The starting design was a 72-residue helical minibinder directed at the bacterial antitoxin HicB.

Target sequence: MKELKYKNYRGSIEYSEEDKCLFGEVQDVPALILYEGQTLEELEADFRDAIDDYLELCAEKHYTPERPEAVVA

Starting design: SEEARAIRKALKRMARELLAILYYIDEGKIRISPSTLSSLISRVERIARKVEGSAIAQRILESLRERLARLQ

Structure prediction before any mutation:
Amino acid sequence: MKELKYKNYRGSIEYSEEDKCLFGEVQDVPALILYEGQTLEELEADFRDAIDDYLELCAEKHYTPERPEAVVA
Amino acid sequence: SEEARAIRKALKRMARELLAILYYIDEGKIRISPSTLSSLISRVERIARKVEGSAIAQRILESLRERLARLQ
């Protein structure tokens, strides 16, 4: 099973029969960041957009975004 | 359908913001009025009902319920 990676975030790749699309969830963050697409290309684009939106929200609200690499210098 | 996809897109964006807000309230980092929080929660739930057969919508509702239980 492959995973998506962007700016040190990892995301799952799943398929939803109910929604008839690929979808996934960003791993290792407290926020729920979902993305979907009809193709793998669309899925990856939505994954990157969702992360960028999350980071922009955090910056705007002065939240500290959770990052999977928090323990690594 | 395209209509359901558009609804899910709006839902995902609203849920992302709401769940981040709930996380920071639980951490004691921010405060918002109870009426504002209640309005946000109601909007998310109302929109999710429009796609209630969706696995994506159910994942969002499940996460929302979990976070609200922690704030009790």
């Amino acid at each position: 099973m492959k995973e998506l990676k962007y700016k040190n975030y990892r995301g799952s790749i799943e398929y939803s029969e109910e929604d008839k699309c690929l979808f996934g969830e960003v791993q290792d963050v407290p926020a729920l960041i979902l993305y979907e697409g009809q193709t793998l290309e669309e899925l990856e684009a939505d994954f990157r957009d969702a992360i960028d939106d999350y980071l922009e929200l955090c910056a705007e609200k002065h939240y500290t975004p959770e990052r999977p690499e928090a323990v690594v210098a | 359908s395209e209509e359901a996809r558009a609804i899910r897109k709006a839902l995902k964006r609203m849920a992302r913001e709401l769940l981040a807000i709930l996380y920071y309230i639980d951490e004691g980092k921010i405060r918002i009025s109870p009426s504002t929080l209640s309005s946000l929660i109601s909007r998310v739930e109302r929109i999710a009902r429009k796609v209630e057969g969706s696995a994506i919508a159910q994942r969002i509702l499940e996460s929302l319920r979990e976070r609200l239980a922690r704030l009790q």

The binder rested on its first and third helices. Along helix 1, R8, K12, R13 and R16 formed salt bridges with the target's acidic D19, E36, D46 and D53, while Y23 and Y24 reached the target's loops at P30 and Y63. Helix 3 laid I56, R59 and I60 across the target's strands around F23, L32 and L34, and its first turn hydrogen-bonded through the backbone to target D19. All structures and binding changes described here come from a computational model, and none was measured.

The first mutant was L19M, at a helix 1 leucine that packed against target L32. Predicted binding was stronger, and this became the best design so far. The methionine kept L32 and also touched target A31, suggesting that a longer, flexible side chain covered this nonpolar patch better.

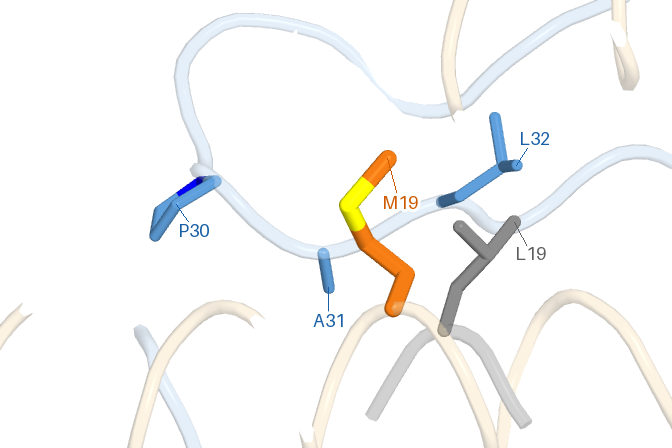
L19M beside target P30, A31 and L32, with the old side chain in gray, the new one in orange and target residues in blue. These views use one predicted model apiece and draw its polar contacts as dashes; a bond that most other predictions lack is treated as absent in the text.

R8E/R13K/I56L/R67K changed both contacting helices. Binder R8 had paired with target D19 and E36, and I56 had packed on those two and F23, whereas R13 and R67 by now made little contact. The mutant ranked far lower and was dropped. The model could not place it reliably. Putting a negative charge between acidic residues at position 8 was a plausible cause, though no substitution was isolated.

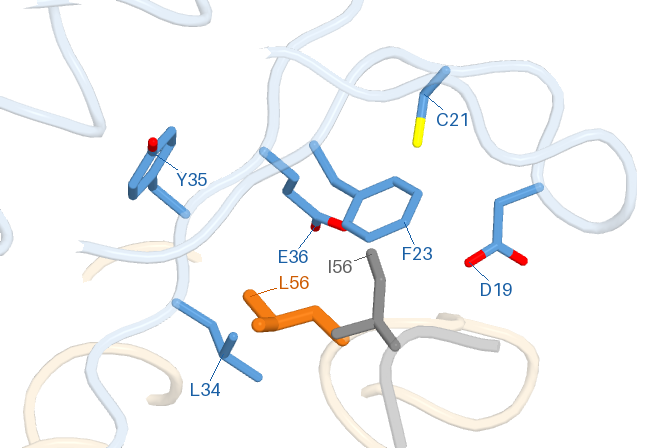
I56L with target D19, F23, L34 and E36.

K12R replaced a helix 1 lysine that lay on target L34 and formed salt bridges with E36 and D46. It was predicted to impair binding, so the lysine stayed. The arginine kept those partners, packed on target Y35 and E36, and hydrogen-bonded to the L34 backbone. These contacts did not explain the decline.

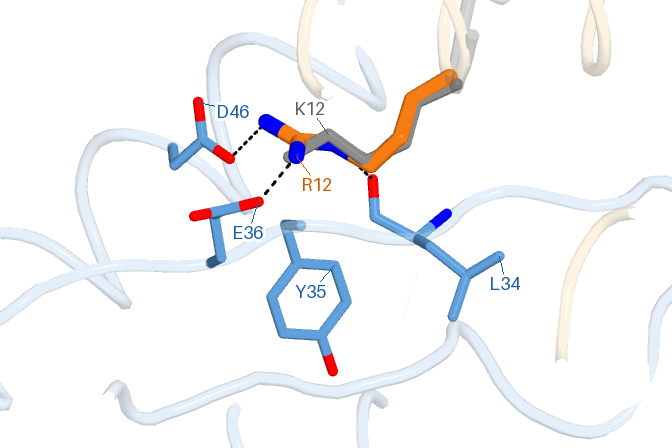
K12R among target L34, Y35, E36 and D46.

At the start of helix 3, A55E replaced an alanine that touched target E18 and bonded through its backbone to D19. The mutant ranked higher and became the best design so far. The glutamate kept the backbone bond, hydrogen-bonded to target S16 and packed on S16 and F23. That extra reach probably outweighed the cost of bringing an acid near an acidic loop.

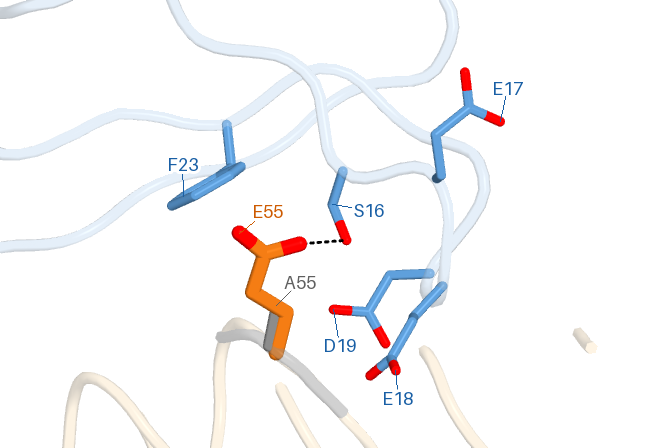
A55E near target S16, E18, D19 and F23.

R8H altered the binder arginine that bridged target D19 and E36. Predicted binding was much weaker, and the substitution was discarded. Histidine touched both residues and hydrogen-bonded to E36, but the salt bridges were gone. Being shorter and mostly neutral, it was probably a poor partner for this cluster of negative charge.

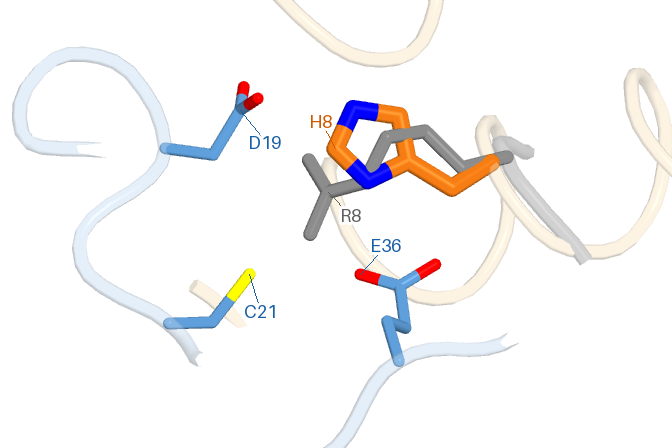
R8H facing target D19, C21 and E36.

K12Y/A15W/M19W/S54Y introduced aromatic rings at four binder positions. K12 had contacted target L34, Y35 and E36, A15 had grazed L32, M19 had covered A31 and L32, and S54 had hydrogen-bonded to D19. By the model, this mutant was far less likely to bind, and it was set aside. No dependable pose emerged. Crowding and the loss of the lysine's charge could each have contributed.

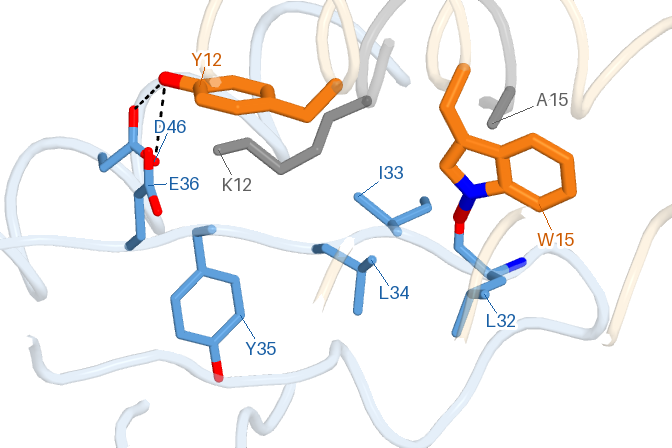
K12Y and A15W along target L32 to E36 and D46.

Y24M/I56N touched opposite ends of the interface. Binder Y24 had packed on target Y63 and bonded to the T64 backbone, while I56 sat against D19, F23 and E36. The pair was predicted to be severely damaging and was not kept. The binder's position became uncertain. A polar asparagine may have suited the surface around F23 poorly, but its effect could not be separated from that of Y24M.

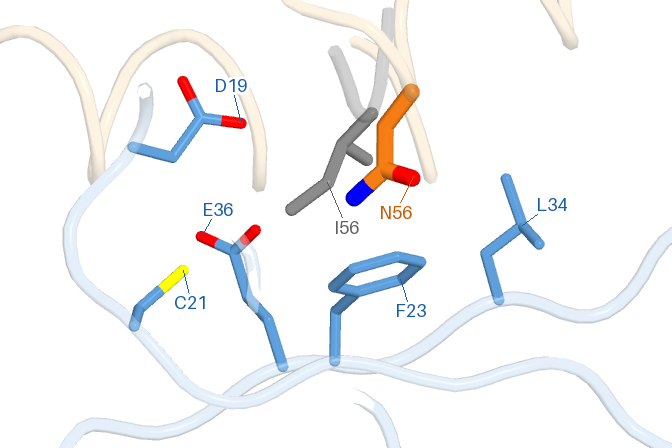
I56N with target D19, F23, L34 and E36.

R8H/Y24H put histidines in place of the arginine paired with target D19 and E36 and the tyrosine contacting Y63 and T64. It ranked far below the best design so far, which stood. H8 again formed no salt bridge, and H24 stayed on target Y63 without the bond to T64. Since R8H alone had caused a large drop, this said little about position 24.

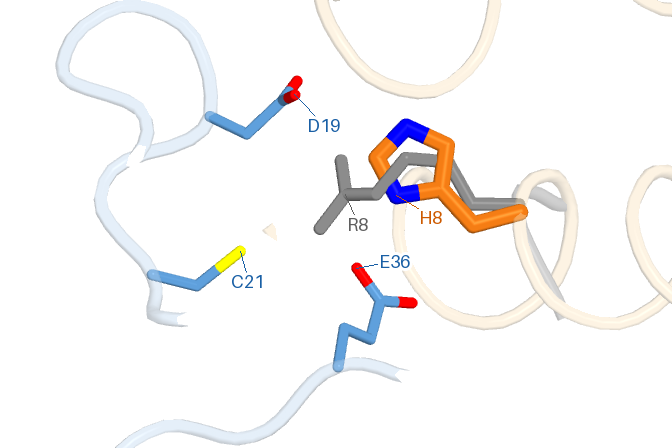
R8H, from the double mutant, beside target D19 and E36.

In helix 3, R59L replaced an arginine that lay over target F23 and L34 and formed salt bridges with E14 and E25. Predicted binding was weaker, and the arginine was retained. Leucine touched only L34. The site appeared to reward both parts of arginine, a long stem for the nonpolar residues and a charged tip for the acids beyond them.

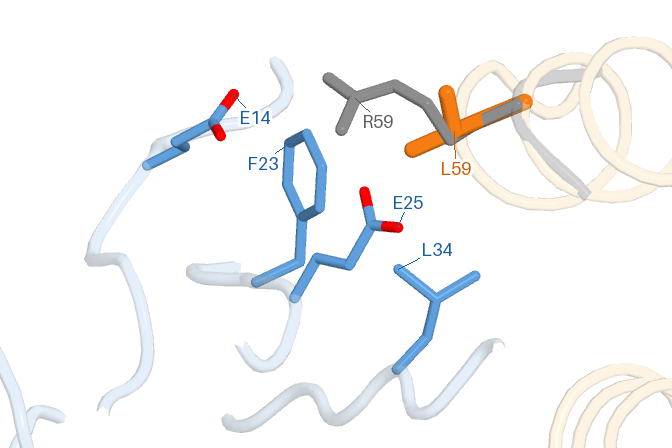
R59L over target E14, F23, E25 and L34.

M19Y/A20L enlarged neighbors in helix 1, where the methionine had touched target A31 and L32 and the alanine Y63. The pair was predicted to improve binding and was carried forward. Y19 extended its packing to target P30, and L20 added L57 while keeping Y63. Fuller coverage of these nonpolar surfaces was the likely reason, although the share owed to each was unknown.

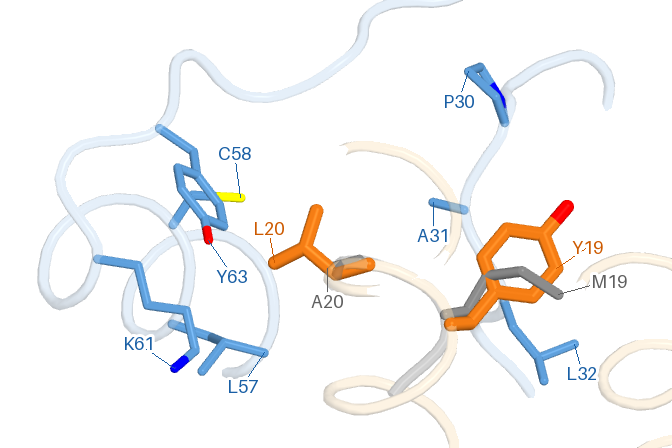
M19Y and A20L with target P30, A31, L32, L57 and Y63.

Y23R exchanged a helix 1 tyrosine that packed on target P30 and E66. The mutant ranked lower and was left behind. Arginine made a salt bridge with E66 but lost P30, and binder R16 and E17 lost their salt bridges with target D53 and K61. An exposed charge pair apparently did not make up for a ring resting on proline.

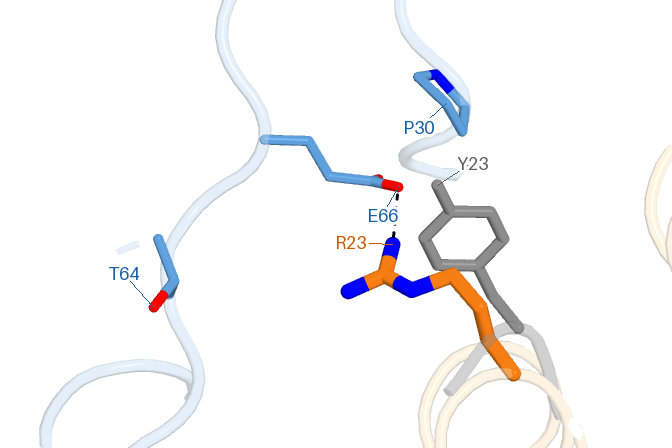
Y23R near target P30, T64 and E66.

R16H/R59F removed two binder arginines. R16 had packed on target A50 and Y54 and paired with D53, and R59 had spanned F23, L34, E14 and E25. The model predicted much weaker binding, and neither substitution was kept. H16 touched only Y54, while F59 packed on F23, G24, E25 and L34 without any salt bridge. Losing the charge at 59 probably contributed, as with R59L, but the role of H16 remained unresolved.

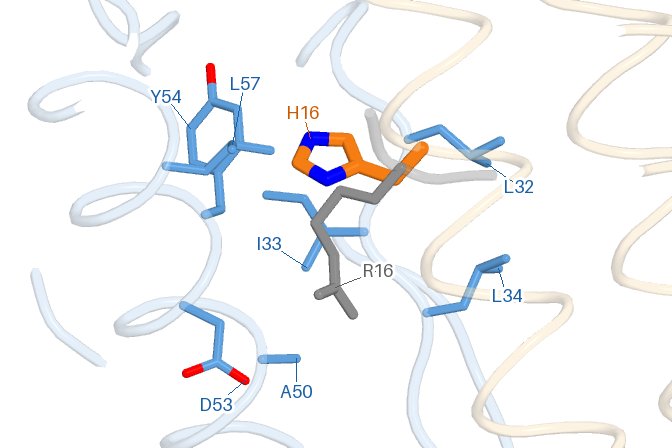
R16H facing target A50, D53, Y54 and L57.

E17Q/Y23Q placed glutamines in helix 1, where E17 had packed on target L57 and paired with K61, and Y23 had contacted P30 and E66. This was predicted to be highly damaging and was rejected. Q17 hardly reached L57, and Q23 hydrogen-bonded to E66 but left P30. The missing proline contact echoed Y23R, though either substitution could have driven the decline.

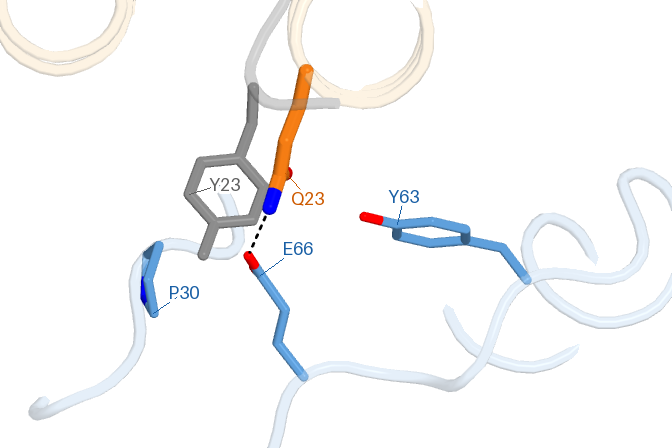
Y23Q with target P30, Y63 and E66.

R13Y changed a helix 1 arginine that only brushed target D53. Binding was predicted to be weaker, so R13 remained. The tyrosine found no lasting partner, and binder E17 and I30 lost packing on target K61 and Y63. The direct contacts explained little, though a positive charge near an acidic surface may help without close pairing.

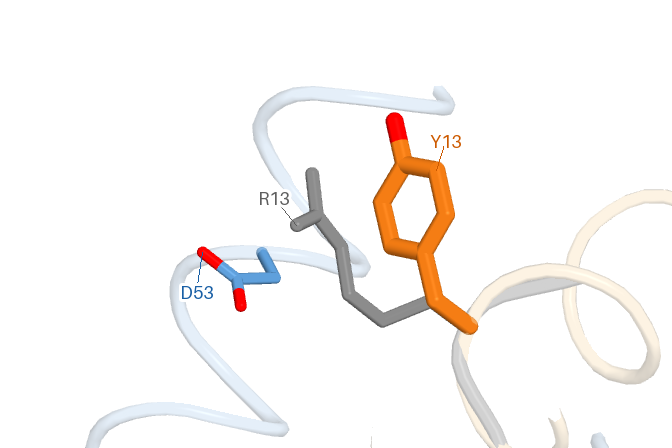
R13Y near target D53.

In A15G/R16M/Y24K/I32V, binder A15 had grazed target L32, R16 had contacted A50, D53 and Y54, and Y24 had engaged Y63 and T64. Binder I32, in a loop, had no regular contact. The combination was predicted to be advantageous and became the best design so far. M16 packed on target Y54 and L57, K24 kept Y63, G15 still skimmed L32, and V32 stayed clear of the target. Nonpolar packing by M16 may have helped, but no single substitution could be credited. The design advanced despite losing the salt bridges to target D53 and K61 and the bond to T64.

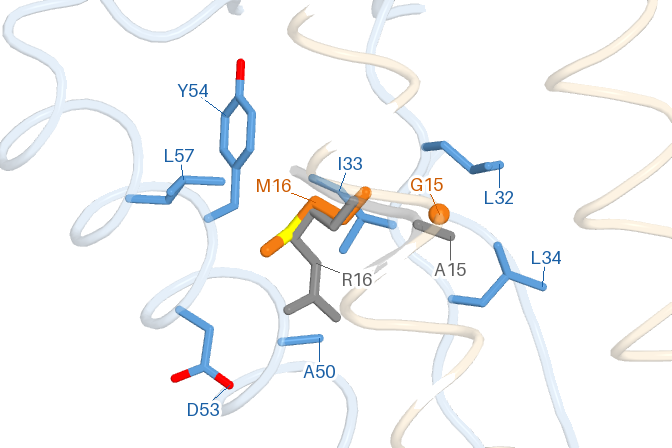
R16M and A15G with target L32, A50, D53, Y54 and L57.

G15V/L20P/E55M/I56M altered both contacting helices. Binder G15 had lain near target L32, L20 on L57 and Y63, E55 on S16 and F23, and I56 on D19, F23 and E36. The mutant ranked far lower and was abandoned. It had no trustworthy pose. Proline could have disrupted helix 1, although the other substitutions also changed residues at the interface.

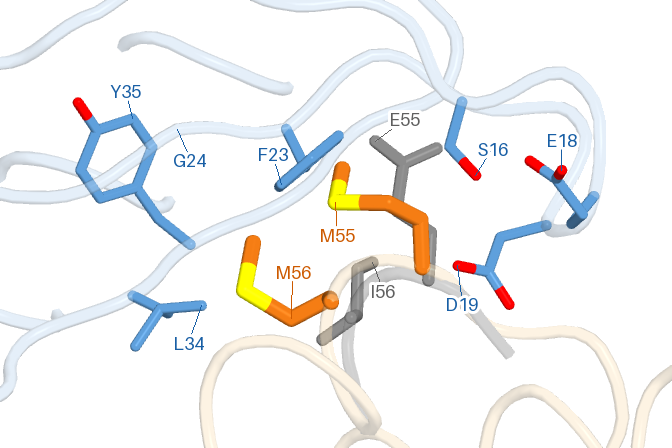
E55M and I56M, laid onto the earlier design's pose, near target S16, E18, D19 and F23.

S63P replaced a helix 3 serine that packed on target L32. It was predicted to impair binding sharply and was not adopted. The proline made no stable contact, and neighboring binder L64 also came off L32. Proline cannot donate a backbone hydrogen bond, so distortion of the helix was a likely cause.

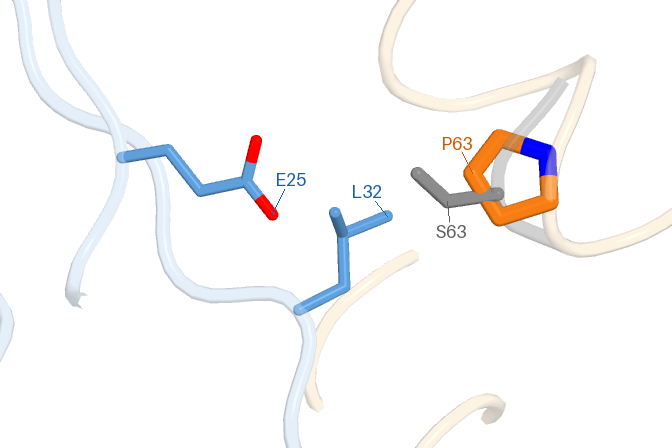
S63P beside target E25 and L32.

In the loop before helix 3, S54E replaced a serine hydrogen-bonded to target D19. The model judged this mutant less likely to bind, and the serine stayed. Glutamate scarcely touched D19, and binder R8 lost its salt bridge to that residue. Exchanging a hydrogen-bond donor for a like charge probably unsettled the contacts around it.

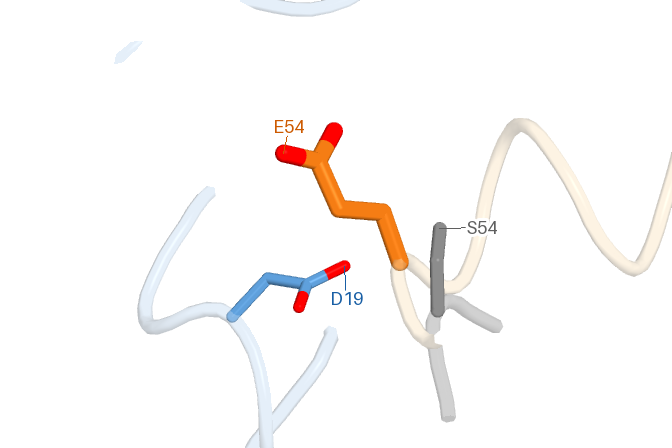
S54E next to target D19.

The best design overall carried A15G/R16M/L19Y/A20L/Y24K/I32V/A55E. Its predicted binding was far stronger than that of the starting design, and its interface was modelled with confidence.

Final design: SEEARAIRKALKRMGMELYLILYKIDEGKIRVSPSTLSSLISRVERIARKVEGSEIAQRILESLRERLARLQ

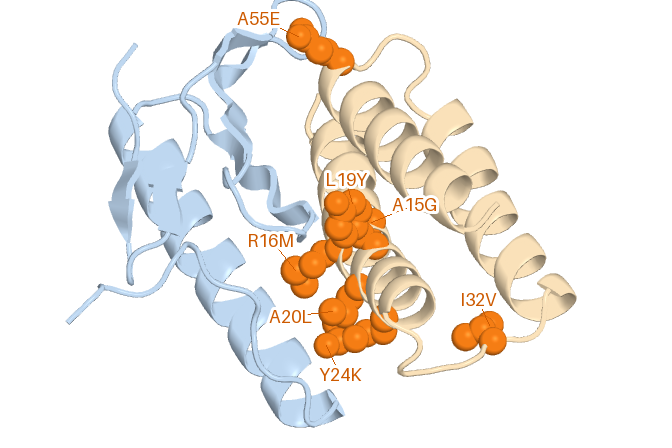
The final complex, with the target in pale blue, the binder in pale orange and side chains that differ from the start as orange spheres.

Against this target, the predictions favored long, positive side chains facing the acidic loop and strands: binder R8 for target D19 and E36, K12 rather than arginine for E36 and D46, and R59 for E14 and E25. At the start of helix 3, they favored a small hydrogen-bond donor at 54 for target D19 and glutamate at 55 for S16. Binder I56 packed on target F23 in every leading design, though it was never changed alone.

Further along helix 1, the predictions leaned toward nonpolar coverage, with binder Y19 and Y23 on the target's P30 to L32 stretch, and M16 and L20 on Y54, L57 and Y63. Support for Y19, L20 and M16 came only from combined substitutions, and position 24 accepted lysine in one such combination. The predictions argued against removing the positive charge at binder positions 8, 13 or 59, placing an acid at 54, trading the ring at 23 for a flexible polar side chain, and putting proline inside either contacting helix.